# Fitting a minibinder to the N-terminal domain of DsbD

Our target is the DsbD N-terminal domain-containing thiol:disulfide interchange protein from Methylomonas: MALGLAFAALAATWAEDTQPLLQPDDAFQFSAELVGRDTLALSWDIADGYYLYRQKFKFAAKTADIVIDVPSFPTGQNRQDPQFGNVEIFRERLELVLPFQRRSAAGETLNLEVTYQGCADIGVCYLPIRKTIGFDLPEAAARPE

We start from this 66-residue minibinder: PIFDFDDGYGYEDIPEDEILEFLAYQYRRLLAKLGSGDKEKAKEAFKKFKKINPQVTWEQLEKYLQ

Backbone model:
Amino acid sequence: MALGLAFAALAATWAEDTQPLLQPDDAFQFSAELVGRDTLALSWDIADGYYLYRQKFKFAAKTADIVIDVPSFPTGQNRQDPQFGNVEIFRERLELVLPFQRRSAAGETLNLEVTYQGCADIGVCYLPIRKTIGFDLPEAAARPE
Amino acid sequence: PIFDFDDGYGYEDIPEDEILEFLAYQYRRLLAKLGSGDKEKAKEAFKKFKKINPQVTWEQLEKYLQ
């Protein structure tokens, strides 16, 4: 009465169990906010098993009347890196303070390009990532009264 | 060149051959992790690689794997 087939399932067909690489935005989760009138707070949440290169950060204001000051980097970890040799890296979370100067008091939009690059500990590196972010800046000197 | 450098990737100023050399190096690293040696593992490595590098084709990459 039973057409019970013996299941000699070949479980070996499931043996390819390599951890997938995270998408760039999941490995390196960037965020930014305007603090006061003249400072950006930038942050990266960096997934476990991943890191960012200190030396690969770039910041460019695309707004002509705005000059980016020197970013405040914390001390990172030194690493002999397979890709780039002796480098400094960040893991877990990076927070930066980025002051900027305005030449105009008029309201304007700050457009910032942020570039960063990182790798997985398994030895696979990502292409550099560029994000463009925008902030509406209020008028600097003139308060309507 | 088939890369769109304006999609949030910061490699606009890098020549295409340098990008492909970099990617080929990363692919070889991934392939080593999966265990090189046959066509099925090479296909699986490229599938995983393409998920994080969606604009690269096998034809482009293969030229730098020789």

The site centers on the target's stretch from Ile122 to Arg130, which is largely hydrophobic, with Gln83 on one side and Leu21 on another. The binder's first helix lies along it, placing Phe22 against target Cys125, Tyr126 and Leu127. Its long N-terminal loop reaches target Pro128 and Arg130, and its second helix meets target Leu21 and Tyr126.

All the structures and binding effects here are model predictions, and none is an experimental finding. We compare each mutant with the baseline, the best design up to that point.

## Around target Leu127 and Gln83

We begin with Y11P and I19L, which together are predicted to strengthen binding. Binder Pro11 keeps the tyrosine's contact with target Leu127 but gives up Pro128, while Leu19 settles against Leu127, which isoleucine only grazed. Binder Asp4 and Asp7 also gain salt bridges to target Lys56 and Lys58. A stiffer loop and a better-fitting helix residue could each contribute, and we carry both forward.

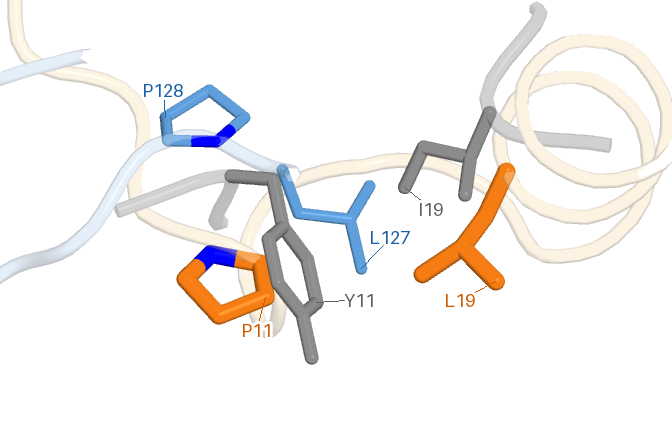
Y11P and I19L beside target Leu127 and Pro128, with old side chains in gray, new ones in orange and target residues in blue. Each close-up shows one of several predicted models, with close polar atoms joined by dashes; the text goes by what most predictions agree on, which may be fewer bonds.

The mutant with I2V, D17E and Q26N ranks far lower. Binder Val2 picks up target Phe84, and position 17 has no stable contact either way. Asn26 still bonds to the backbone of target Cys125 but loses glutamine's hydrogen bond to Gln83. That loss may matter, though we cannot separate the replacements.

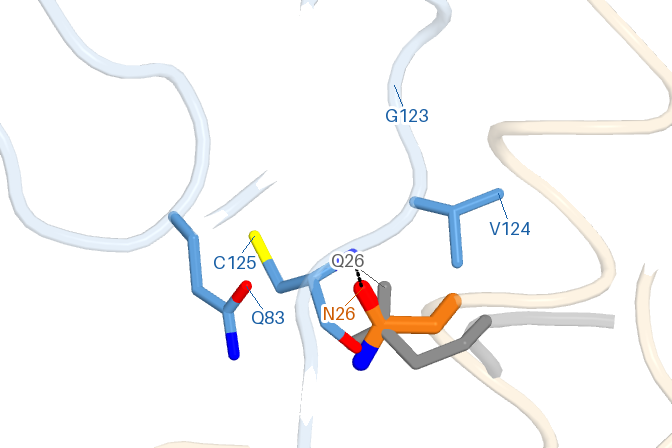
Q26N with target Gln83, Gly123, Val124 and Cys125.

## The second helix and its neighbors

K48E, in the second helix, is predicted to strengthen binding. The lysine merely brushed target residues 18 to 21, whereas glutamate rests on Pro20 and hydrogen-bonds to the backbone of Leu21. A carboxylate can accept a bond from a backbone NH, as lysine cannot, which probably explains the gain. Although the salt bridges from binder Asp4 and Asp7 disappear, this becomes our baseline.

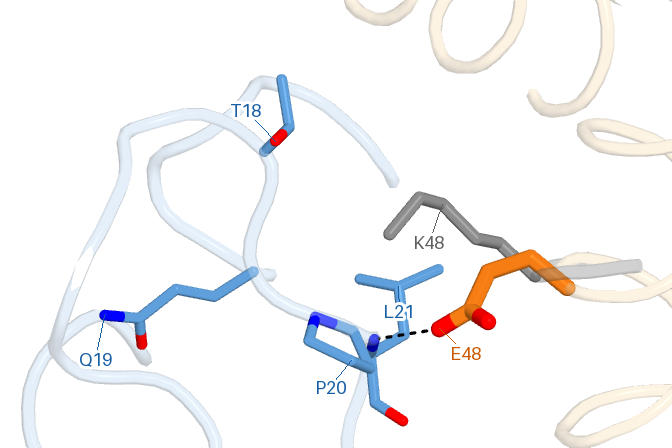
K48E with target Thr18, Gln19, Pro20 and Leu21.

In the same helix, A42R ranks far lower. Neither residue makes a lasting contact with the target, so the interface offers no explanation. Perhaps the long, charged side chain disturbs the binder's own fold.

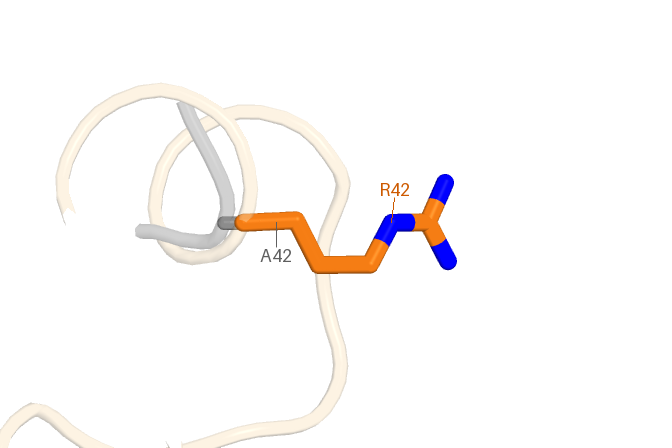
A42R, with no target residue close enough to be drawn.

Combining Q26N, K33A and L34M in the first helix is predicted to weaken binding sharply. Binder Asn26 again misses target Gln83, Ala33 hardly reaches Ile122, where lysine packed, and Met34 loses leucine's contact with Thr18. The binder shifts, and its Asp13 loses a salt bridge to target Arg130. The helix may have given up too much support at once.

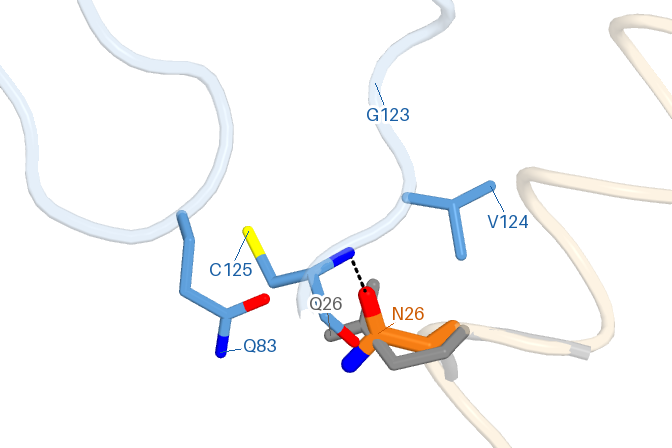
Q26N beside target Gln83 and residues 123 to 125.

With D7E, I14G and E48Q, the design ranks far lower and has no reliable placement on the target. Binder Asp7 was only skimming target Gln55, but Ile14 lay on Pro128 and Glu48 held the Leu21 backbone. Glycine removes a hydrophobic side chain and glutamine removes a charge, and either could be costly.

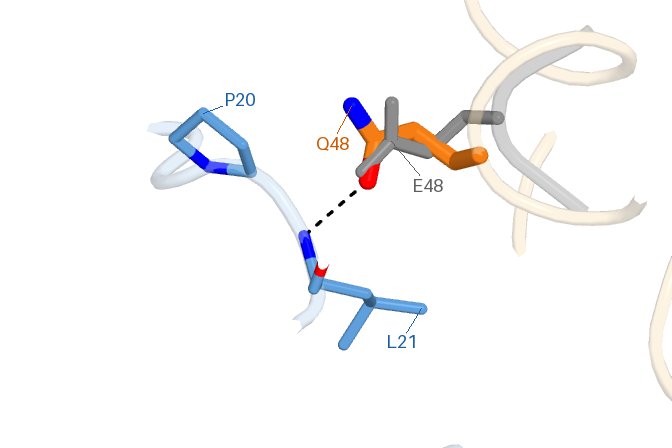
E48Q with target Pro20 and Leu21.

## The hydrophobic surface from target Leu21 to Pro128

Pairing Q26I with I52F also ranks far lower, leaving the binding mode uncertain. An isoleucine side chain cannot make binder Gln26's hydrogen bonds to target Gln83 and Cys125. Meanwhile, phenylalanine may be too large for the place binder Ile52 fills among target Leu21, Pro24 and Tyr126.

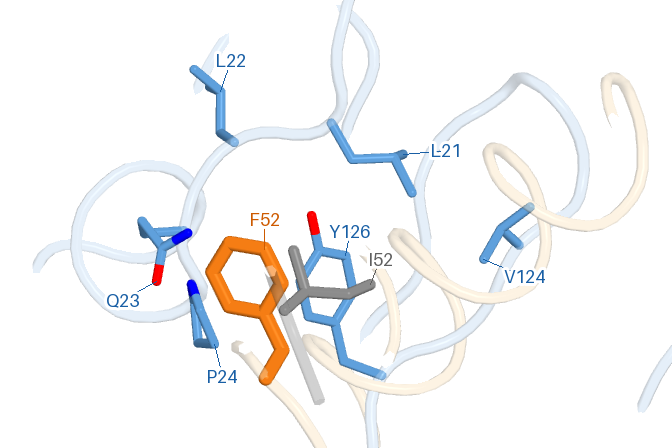
I52F, laid onto the baseline's pose, with target Leu21, Pro24 and Tyr126.

Replacing three phenylalanines, through F3V, F5M and F22L, is predicted to weaken binding greatly, and no dependable pose emerges. Binder Phe3 had only a glancing contact, Phe5 lay on target Pro128, and Phe22 covered Cys125, Tyr126 and Leu127. Losing these broad, flat rings plausibly costs hydrophobic packing.

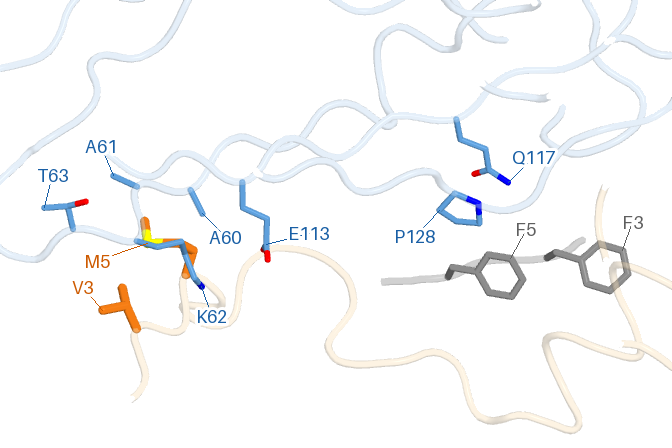
F5M and F3V, laid onto the baseline's pose, with target residues including Lys62, Gln117 and Pro128.

L19F on its own ranks far lower. Binder Leu19 sat against target Leu127, but with phenylalanine the complex cannot be placed with confidence. Both residues are hydrophobic, so the likely problem is shape: a rigid ring may not fit here.

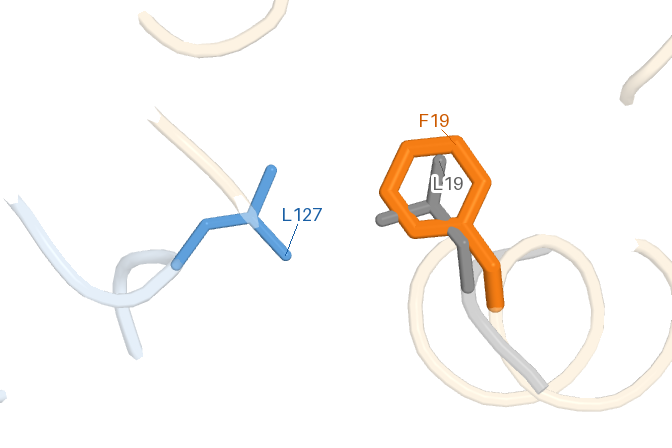
L19F beside target Leu127.

The prediction for Y9F, L30A and K33E is much weaker binding, again without a trustworthy pose. Binder Tyr9 was peripheral, while Leu30 bridged target Leu21 and Val124, and Lys33 leaned on Ile122. Alanine would leave a gap, and glutamate offers a shorter nonpolar stem than lysine, though neither effect is isolated.

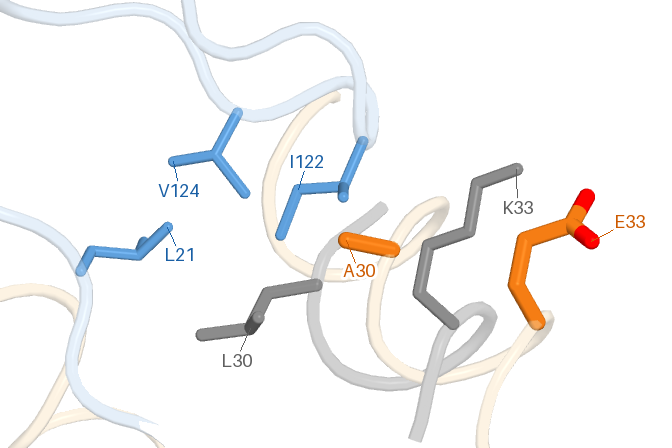
K33E and L30A with target Leu21, Ile122 and Val124.

Next come P11Y, L19F and L34I, which rank far lower and yield no convincing complex. In the baseline, binder Pro11 and Leu19 both touch target Leu127, and Leu34 touches Thr18. Since L19F alone had this effect, we learn little about the other replacements.

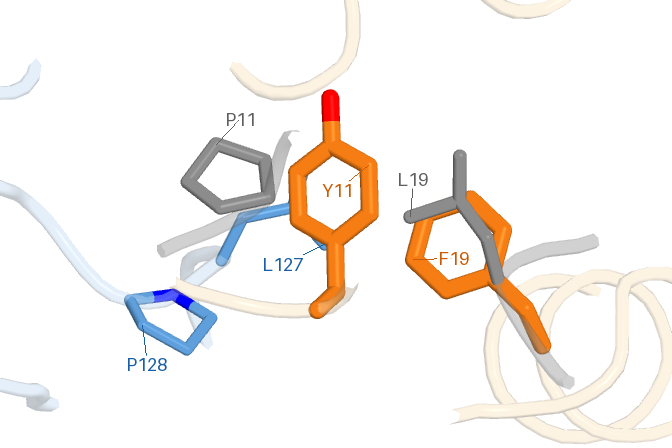
P11Y and L19F with target Leu127 and Pro128.

Taken alone, F22L is predicted to weaken binding severely. Where the binder's ring spanned target Cys125, Tyr126 and Leu127, leucine holds no stable contact. The pose moves, and binder Asp13 parts from target Arg130. This patch seems to need the reach and area of an aromatic side chain.

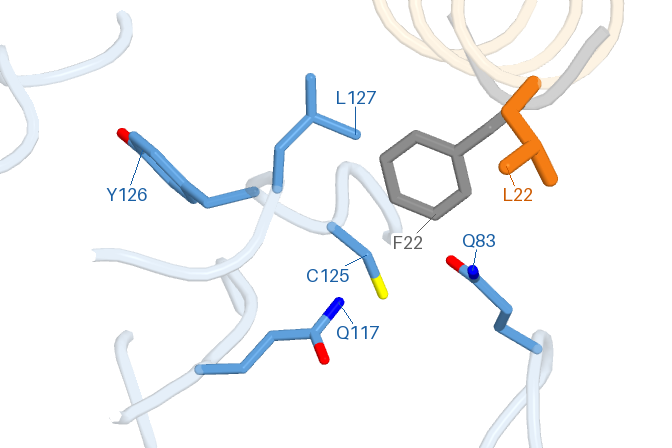
F22L with target Gln83, Cys125, Tyr126 and Leu127.

## The first helix and the edges of the site

L23G with R29K leaves the ranking about the same. Binder Gly23 nearly loses target Leu127, while Lys29 preserves arginine's hydrogen bond to the Gly123 backbone and adds one to Gln83. In the shifted pose, binder Phe22 gains target Gln83 and Phe84, but Glu12 loses its salt bridge to Arg130. Gains and losses may cancel, and we keep the baseline.

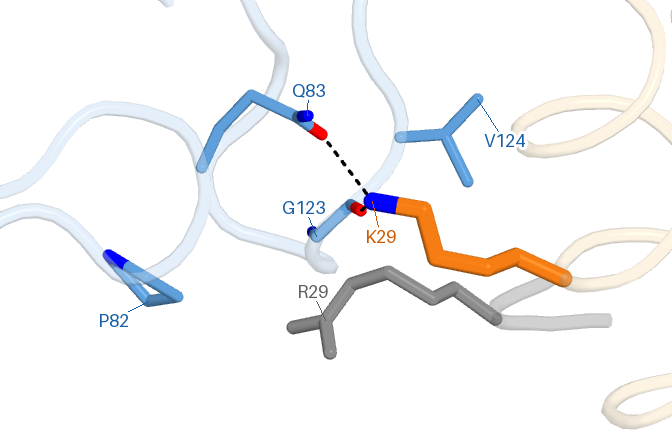
R29K with target Pro82, Gln83, Gly123 and Val124.

The mutant carrying L19K, Q26N and L34M ranks higher. Binder Lys19 still packs against target Leu127, presumably through its flexible hydrocarbon stem. Asn26 now bonds to both target Gln83 and the Cys125 backbone and adds packing on Val124, while Met34 trades Thr18 for Trp14. The binder's N-terminus also settles onto target Gln83 and Phe84.

All three replacements enter the baseline. Notice that Q26N and L34M ranked far lower alongside K33A, so their value appears to depend on having Lys33, Lys19 or both.

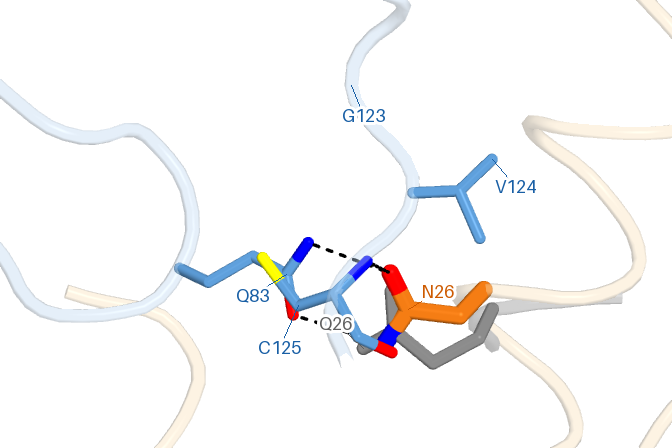
Q26N next to target Gln83, Gly123, Val124 and Cys125.

Shortening one side chain with L30V is predicted to weaken binding substantially. The binder's valine keeps target Val124 but no longer reaches Leu21. The pose shifts, and the N-terminus loses contacts with target Gln83 and Phe84. Leucine's length is probably needed to span this gap, which fits the earlier mutant containing alanine here.

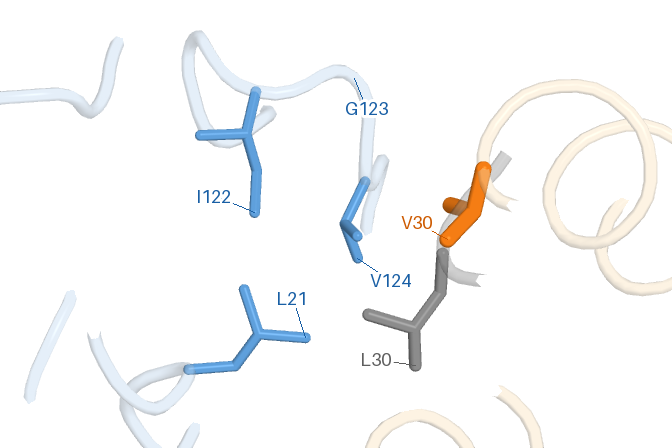
L30V with target Leu21, Ile122, Gly123 and Val124.

R29K, M34A and E48K together rank far lower. Binder Lys29 retains arginine's contacts with target Gly123, but Ala34 loses Trp14, and Lys48 gives up Trp14, Pro20 and the Leu21 hydrogen bond. The N-terminal contacts suffer again. Positions 34 and 48 are the likelier causes, given what they lose.

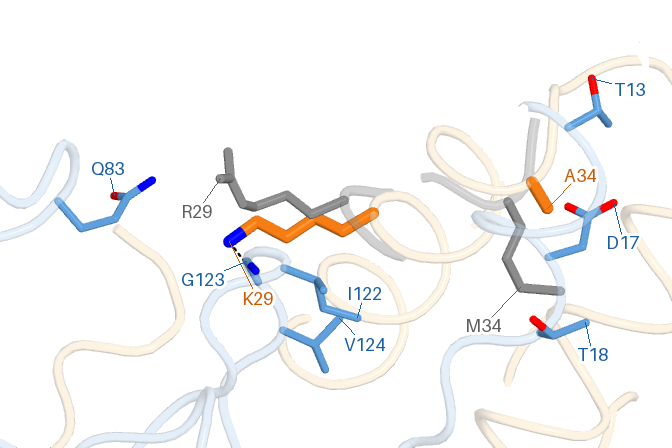
R29K and M34A with target residues including Thr18, Gln83 and Gly123.

For E44D, predicted binding is essentially unchanged. This position in the second helix has no persistent target contact with either residue, and the charge is preserved. The baseline stays as it is.

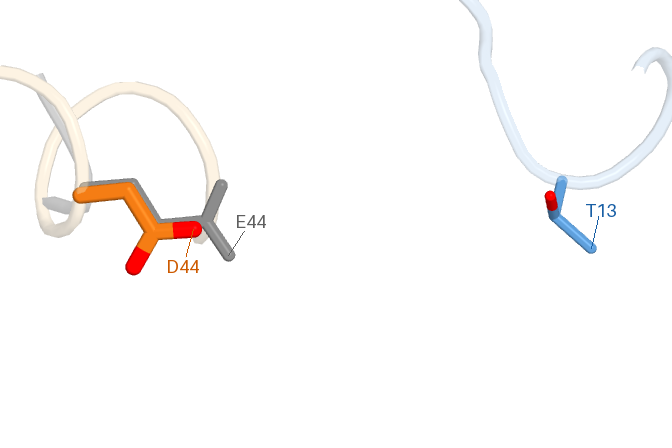
E44D near target Thr13.

Restoring earlier residues with N26Q, M34L and E48K ranks lower. Binder Gln26 keeps the hydrogen bonds but loses packing on target Val124, Leu34 leaves Trp14, and Lys48 bonds to the backbone of Gln19 instead of Leu21. The pose shifts and N-terminal contacts are lost. Lys19 is still present, so it cannot sustain that arrangement by itself.

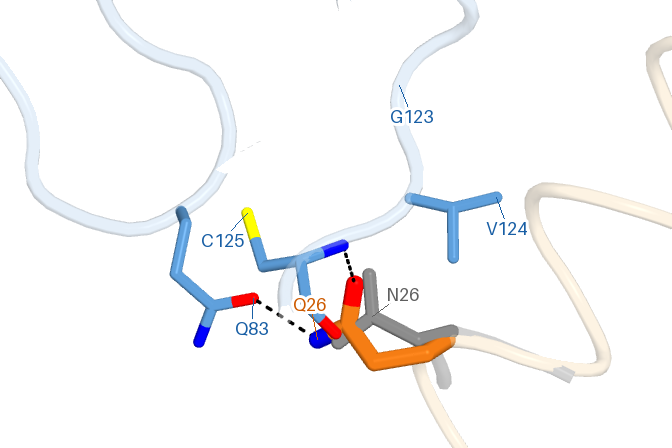
N26Q with target Gln83, Gly123, Val124 and Cys125.

## What this target wants

The best design carries Y11P, I19K, Q26N, L34M and K48E. It ranks far higher than the start, with a confidently predicted interface.

Here is its sequence: PIFDFDDGYGPEDIPEDEKLEFLAYNYRRLLAKMGSGDKEKAKEAFKEFKKINPQVTWEQLEKYLQ

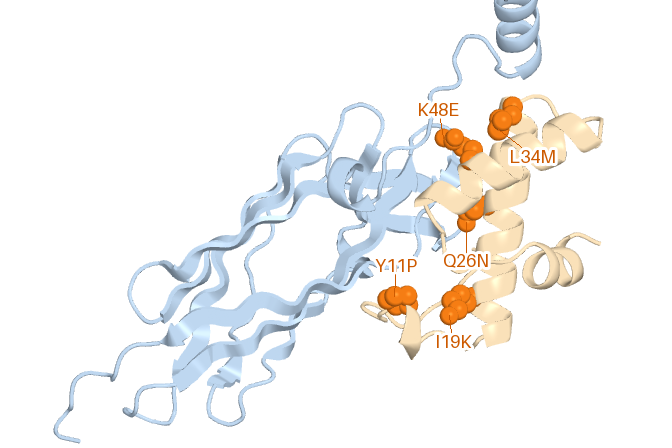
The final complex, with the target in pale blue, the binder in pale orange and side chains that differ from the start as orange spheres.

The predictions favor a hydrophobic center, with binder Phe22 across target Cys125, Tyr126 and Leu127, and Leu30 spanning Leu21 and Val124. A smaller side chain at either position is predicted to cost a great deal. Position 19 accommodates leucine or lysine against target Leu127, but phenylalanine is disfavored. Binder Ile52 and Lys33 add packing, though they were only changed alongside other residues.

Around that center, the predictions favor polar groups that meet the target's backbone: Glu48 at Leu21, an amide at position 26 for Cys125 and the neighboring Gln83, and arginine or lysine at position 29 for Gly123. Asn26 and Met34, the latter against target Trp14, are favored in combination with Lys19 and Lys33.

In the best model, the binder's loop, containing Pro11, lays its N-terminus along target Gln83 and Phe84 and pairs Glu12 and Asp13 with Arg130. Finally, the predictions argue against lysine at position 48, and against arginine at position 42 even though it holds no steady contact with the target.